# Mutating a nanobody against an alphaproteobacterial helix-turn-helix protein

The target was a helix-turn-helix protein from Alphaproteobacteria, or possibly one domain of it: MNPGQPENPPLLTVEQIRMAKAALGWSNPTLAEKTGLHRNTLNRAENGEAKRSTLELLRRVFEEAGIEFIPENGGGAGIRFRNRADGTRDEH

The starting nanobody, numbered sequentially rather than by an antibody scheme: EVKLVESGGGLVQPGGSLRLSCAASGGLFRIFDYGWYRQTPGKQRDLVADISFSGGTNYGDSVKGRFTISRDNTKNTVYLQMNSLKPEDTAVYYCARLVRINNRLAAIRVLYWGQGTQVTVSS

All structures and binding effects described here were predicted, and none were measured.

## Variant 1: L28E and N102I

What L28E and N102I produced was far weaker predicted binding. Leu28 in CDR1 had rested against target Arg60 and Glu64, while Asn102 in CDR3 had only grazed target Leu24. The variant could not be placed reliably. Repulsion between the new glutamate and target Glu64 was one possible cause.

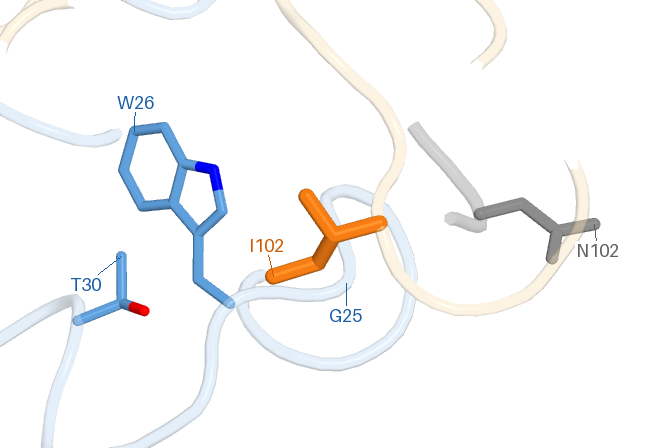
N102I, with the variant laid onto the earlier pose, showing the old side chain in gray, the new in orange, and target Gly25, Trp26 and Thr30 in blue. Throughout, dashed lines are the polar contacts of just the one model drawn; the text goes by what most predictions agree on, which may be fewer bonds.

## Variant 2: L28Y, R30W and R109D

Together, L28Y, R30W and R109D were a large loss for modelled binding. Besides Leu28, they replaced Arg30, which had hydrogen-bonded to the backbone of target Lys34, and Arg109, which had lain against target Phe81 and Ala85. With no dependable complex, their effects could not be separated.

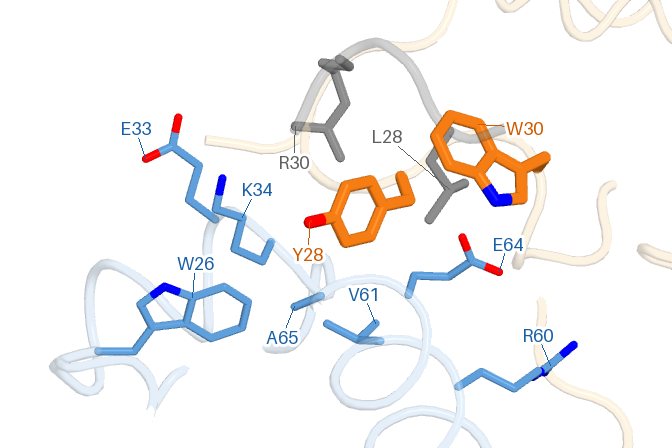
L28Y and R30W near target Lys34, Arg60, Val61 and Glu64.

## Variant 3: L28N and S54L

In silico, the L28N and S54L variant's affinity declined steeply relative to the incumbent, still the starting design. No convincing binding mode emerged. Since Ser54 in CDR2 had scarcely reached target Glu33, the loss of Leu28's nonpolar surface seemed the likelier cause.

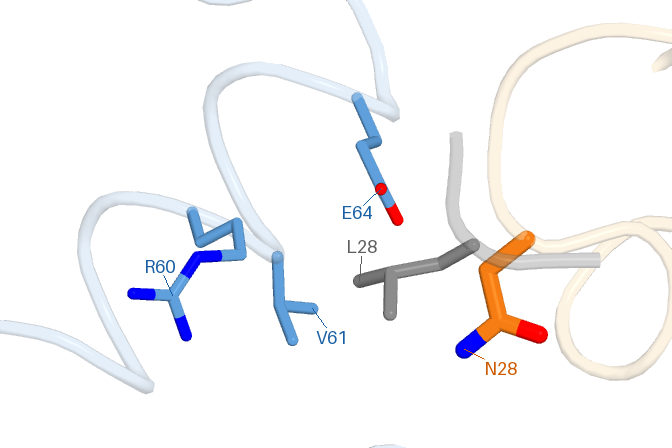
L28N beside target Arg60, Val61 and Glu64.

## Variant 4: R30K and I31Q

Against this target, R30K with I31Q was predicted to be strongly unfavorable. Ile31 in CDR1 had nestled against target Lys34 and Val61, its backbone hydrogen-bonding to that lysine. Polar glutamine might have suited this helical surface poorly, although the variant's position was too uncertain to tell.

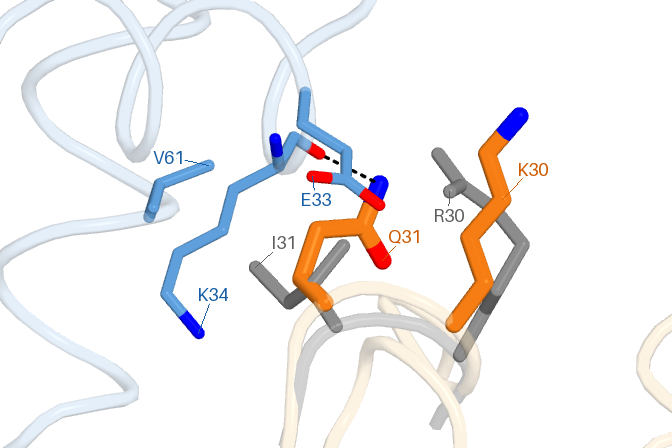
R30K and I31Q with target Glu33, Lys34 and Val61.

## Variant 5: G27Q, R109Q and L111I

When binding was computed for G27Q, R109Q and L111I, the result was near parity with the incumbent, which was retained. Gln27 remained peripheral, and Gln109 gave up the contacts with target Phe81 and Ala85. Perhaps in compensation, Ile111 added a hydrogen bond from its backbone to target Asn83, and the binder's Val99 joined it against target Ala65.

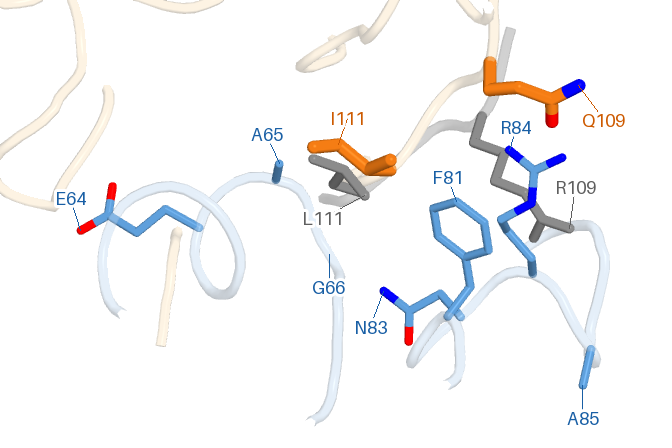
R109Q and L111I near target Ala65, Phe81, Asn83 and Ala85.

## Variant 6: R100S and I101P

R100S and I101P produced much tighter predicted binding, and this variant became the incumbent. Arg100 in CDR3 had only brushed the target, whereas the Ser100 backbone hydrogen-bonded to target Trp26. Position 101 exchanged target Phe81 for Gly25, and the binder's Asn102 gained hydrogen bonds to target Ser27. Proline restricts backbone rotation and may have shaped CDR3 to fit this target loop, but neither mutation was tested alone.

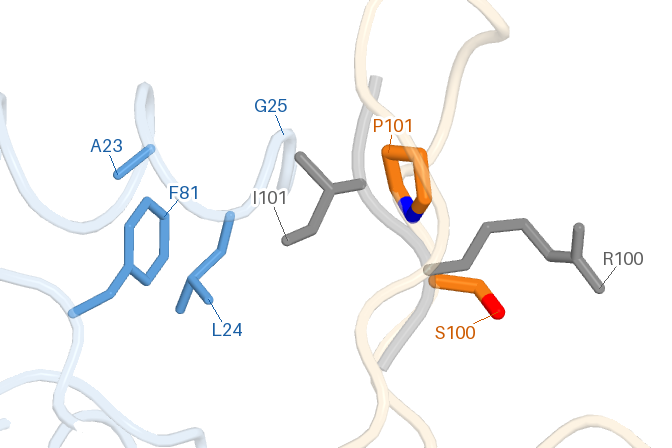
R100S and I101P with target Leu24, Gly25 and Phe81.

## Variant 7: G27P and N102D

G27P with N102D was a gain for modelled binding, and both were carried forward. Pro27 settled against target Glu64, which glycine had hardly reached, while the binder's Arg97 lost its salt bridge to that glutamate. Asp102 preserved hydrogen bonds with target Gly25, Ser27 and Thr30. A carboxylate accepts hydrogen bonds strongly, which may have suited the serine and threonine hydroxyls.

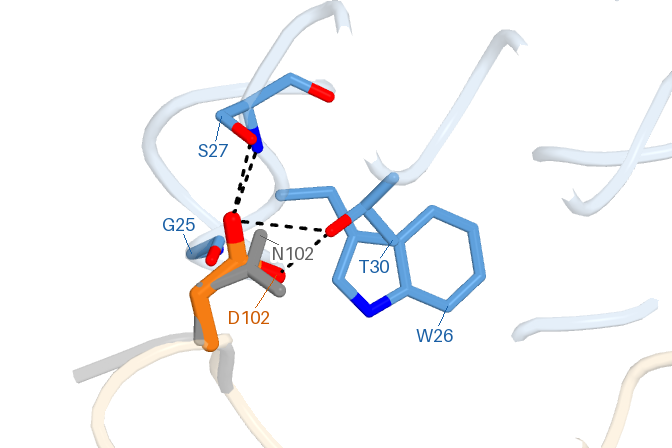
N102D beside target Gly25, Trp26, Ser27 and Thr30.

## Variant 8: R97H and S100Y

With R97H and S100Y, computed affinity fell below the incumbent's. His97 only skimmed target Glu64, and Tyr100 kept the backbone hydrogen bond to target Trp26. However, the binder's Pro101 left target Gly25, suggesting a disturbed CDR3 shape.

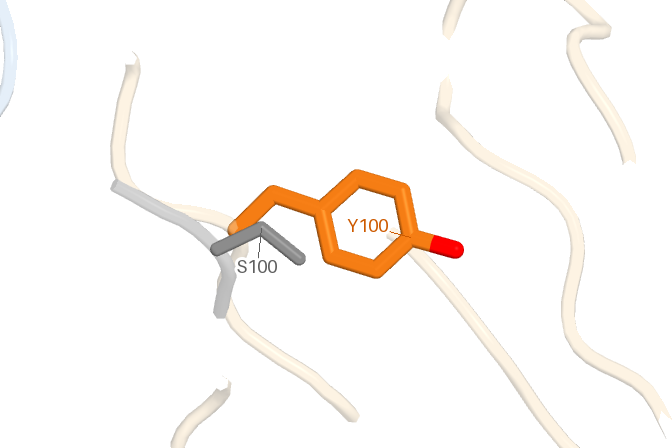
S100Y, with no target residue close enough to be drawn.

## Variant 9: P27K and I31R

The prediction for P27K with I31R was highly unfavorable. The mutations removed Pro27, which had met target Glu64, and Ile31, which had met target Lys34. No trustworthy pose resulted, possibly because arginine brought positive charge beside that lysine.

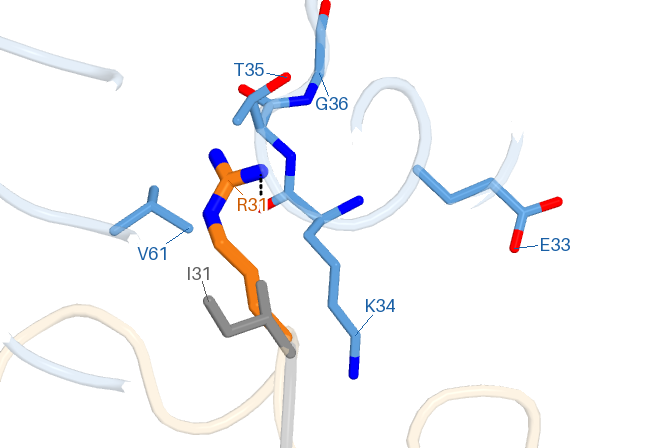
I31R near target Glu33, Lys34 and Val61.

## Variant 10: P27G, P101I and D102G

Modelling P27G, P101I and D102G gave a large loss of binding relative to the incumbent. Gly27 hardly reached target Glu64, and Ile101 and Gly102 now engaged target Leu24 instead of Gly25. The hydrogen bonds from Asp102 to target Ser27 and Thr30 disappeared, supporting the inference that this loop-to-loop fit mattered.

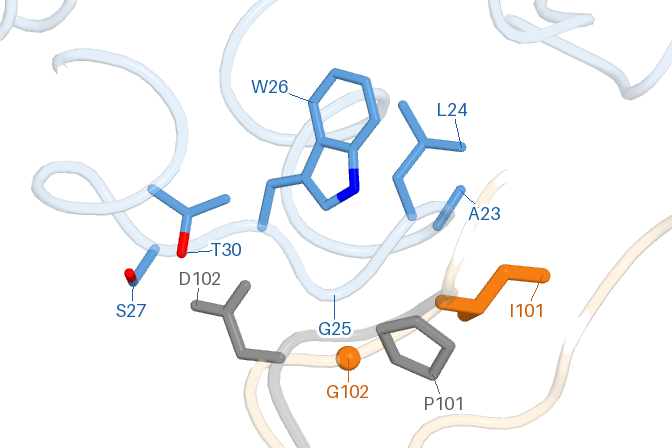
P101I and D102G with target Leu24, Gly25, Ser27 and Thr30.

## Variant 11: A106L, A107P and I108P

What A106L, A107P and I108P produced was tighter predicted binding, and all three entered the incumbent. Before and after, CDR3 positions 106 and 107 had no lasting target contact, and 108 only grazed target Ala85. The contacts did not explain the gain, though the prolines may have stiffened the loop.

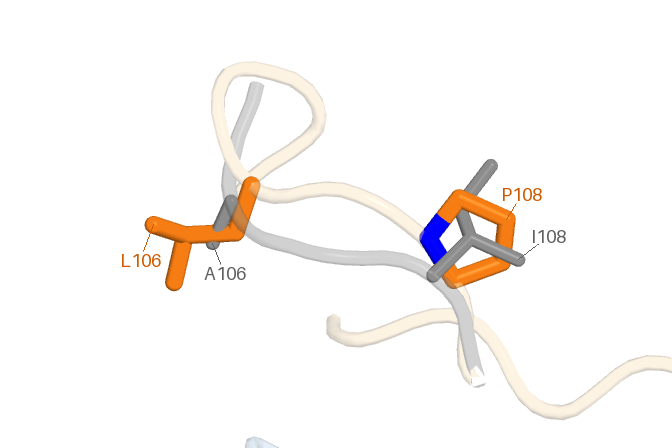
A106L and I108P, with no target residue near enough to appear.

## Variant 12: F53Y, P101F and R109L

F53Y, P101F and R109L were a heavy loss for computed binding. Tyr53 in CDR2 stayed against target Glu33 and Lys34, adding a hydrogen bond to the glutamate. In CDR3, however, Phe101 met target Leu24 instead of Gly25, and Leu109 retained only target Phe81. The binder's Val110 also lost its hold on target Ala85, Asp86 and Gly87. These losses probably outweighed the new bond.

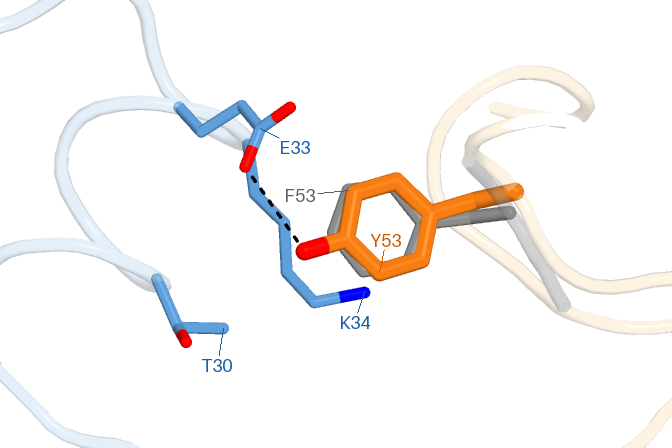
F53Y beside target Thr30, Glu33 and Lys34.

## Variant 13: P27N, L111E and Y112Q

In silico, affinity with P27N, L111E and Y112Q was about level with the incumbent, and the mutations were not kept. Asn27 lost contact with target Glu64, and Gln112 lost tyrosine's hydrogen bond to target Arg82. Glu111 may have offset this by forming a salt bridge with that arginine and a backbone hydrogen bond to target Asn83, while still touching target Ala65.

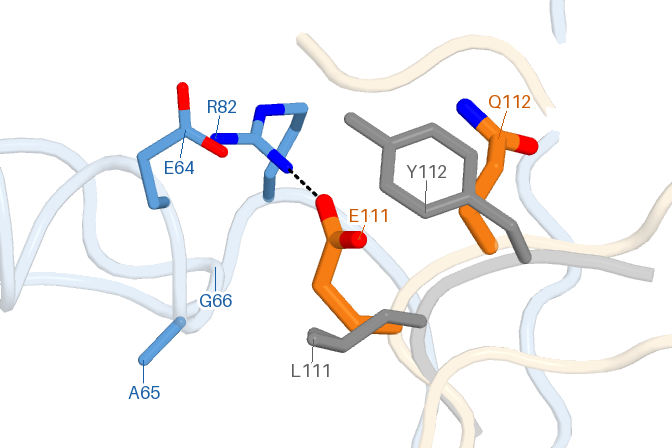
L111E and Y112Q near target Ala65 and Arg82.

## Variant 14: I31E and F32I

I31E with F32I was predicted to be very unfavorable for binding. Glu31 kept its backbone hydrogen bond but lost the packing against target Lys34 and Val61. Phe32 had covered target Glu64 and Ala65, whereas the smaller Ile32 merely brushed the glutamate. The pose shifted and the binder's Leu28, Arg30 and Val110 lost contacts too, suggesting that nonpolar packing by CDR1 had steadied the complex.

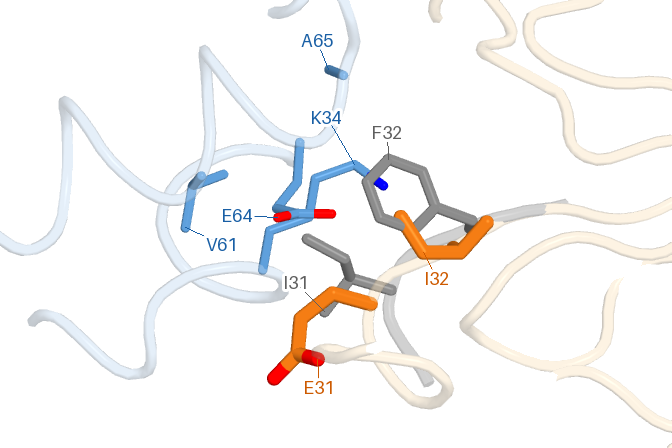
I31E and F32I with target Lys34, Val61, Glu64 and Ala65.

## Variant 15: R97Y and P108V

When binding was computed for R97Y with P108V, it fell far short of the incumbent. Tyr97 gained a hydrogen bond to the backbone of target Glu64, but Val108 lost proline's faint contact with target Ala85, and the binder's Val110 left target Asp86. These small changes did not readily explain so large a drop.

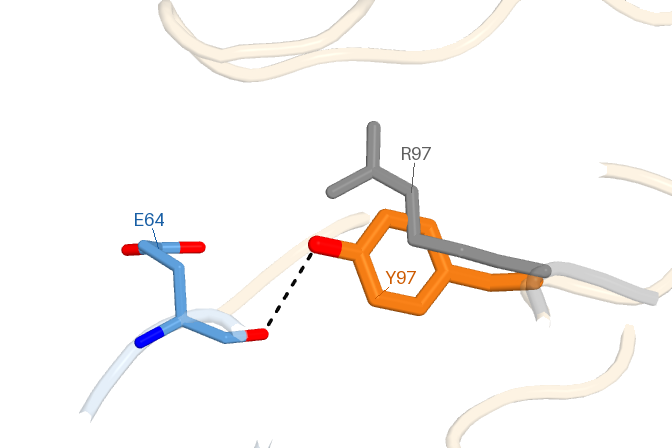
R97Y beside target Glu64.

## Variant 16: I31L and R109S

I31L and R109S produced much weaker modelled binding. Leu31 reproduced isoleucine's contacts, but Ser109 lost arginine's packing against target Phe81 and Ala85 and its hydrogen bond to the target Asn83 backbone. The binder's Val110 and Trp113 also lost contacts around target Asp86. This pointed toward R109S, although glutamine had been tolerated there in variant 5, on an earlier CDR3.

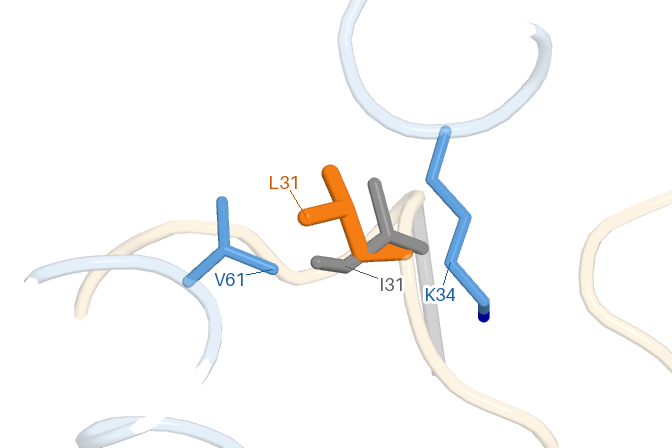
I31L with target Lys34 and Val61.

## Variant 17: F32R and F53W

F32R with F53W was a loss for predicted binding. Trp53 kept phenylalanine's contacts and also reached target Thr30. Arg32 traded aromatic packing for a salt bridge with target Glu64, while the binder's Leu28 and Ile31 left target Val61 and Arg30 lost its hydrogen bond. The new charge pair apparently could not make up for a loosened CDR1.

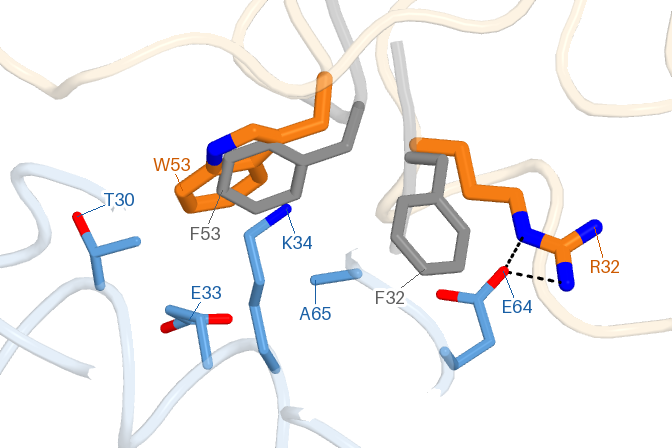
F32R and F53W near target Thr30, Glu33, Lys34, Glu64 and Ala65.

## Variant 18: I31Q, P101F and R109A

Computed affinity with I31Q, P101F and R109A dropped far below the incumbent's. The replaced side chains had contacted separate patches, around target Val61, Gly25 and Phe81 respectively. No reliable complex remained to show which mutation mattered most.

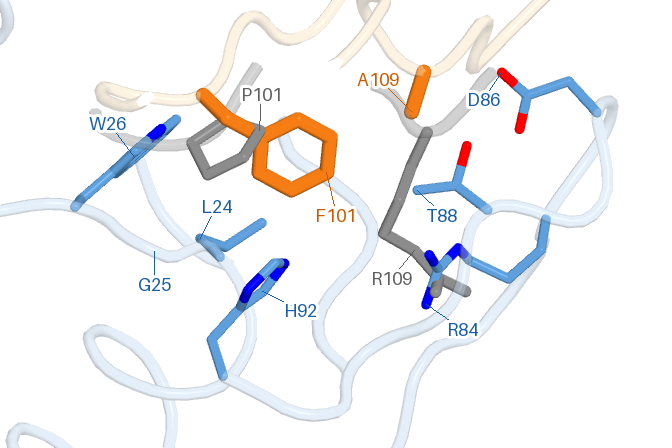
P101F and R109A with target Leu24, Gly25, Trp26, Arg84 and Asp86.

## Variant 19: F53D and L111Y

Against the target, F53D with L111Y was modelled as strongly unfavorable. Asp53 replaced the ring's packing against target Glu33 and Lys34 with a salt bridge to the lysine. Tyr111 spread from target Ala65 onto Leu24, Gly66 and Phe81, but the binder's Arg109 and Val110 both left target Ala85. Either the missing ring or a displaced CDR3 could have been responsible.

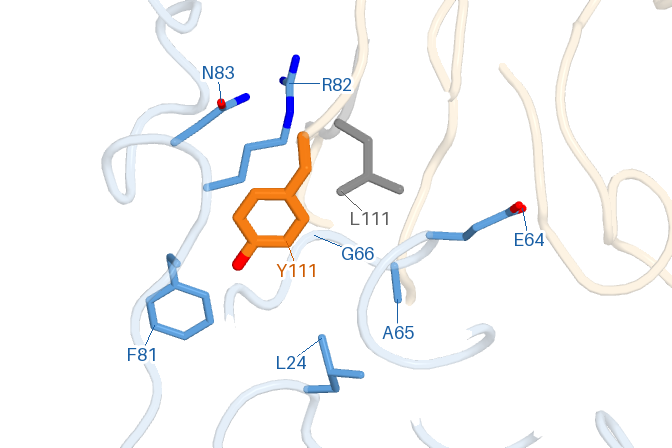
L111Y among target Leu24, Ala65, Gly66, Phe81 and Asn83.

## The final design

The best design was variant 11, carrying G27P, R100S, I101P, N102D, A106L, A107P and I108P. Its predicted binding was far better than the starting nanobody's.

Final sequence: EVKLVESGGGLVQPGGSLRLSCAASGPLFRIFDYGWYRQTPGKQRDLVADISFSGGTNYGDSVKGRFTISRDNTKNTVYLQMNSLKPEDTAVYYCARLVSPDNRLLPPRVLYWGQGTQVTVSS

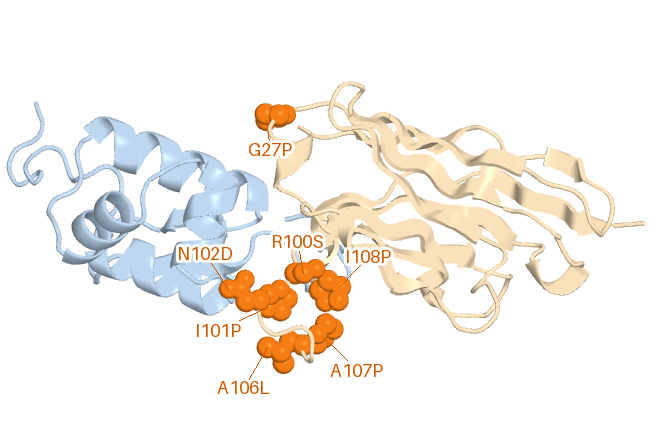
The whole final complex, with the target pale blue, the binder pale orange and the side chains that differ from the start as orange spheres.

## What this target wanted from a binder

Mutations always came in groups, so the preferences at individual positions were inferred.

Against the target's helices, the predictions favored nonpolar binder side chains: aliphatic Leu28 and Ile31 around target Val61, and aromatic Phe32 and Phe53 over target Glu64 and Lys34 respectively. The binder's Arg30 added a hydrogen bond to the target backbone.

Against the target loop from Gly25 to Ser27, they favored nonpolar Val99, small Ser100, rigid Pro101 and the hydrogen-bond acceptor Asp102. Further along CDR3 they favored Leu106, Pro107 and Pro108 as a group, perhaps for loop shape. The binder's Arg109 through Trp113 engaged target residues 81 to 87, partly through backbone hydrogen bonds, and every large loss that retained a pose cost Val110 some contact there. Binder positions 27, 111 and 112 tolerated some substitutions.

The predictions argued against polar or charged replacements at binder positions 28, 31, 32 and 53, bulky residues at 101, and shortening Arg109 in the remodelled CDR3. Although the target's surface was rich in charges, variants that traded aromatic packing for a salt bridge were predicted to bind more weakly.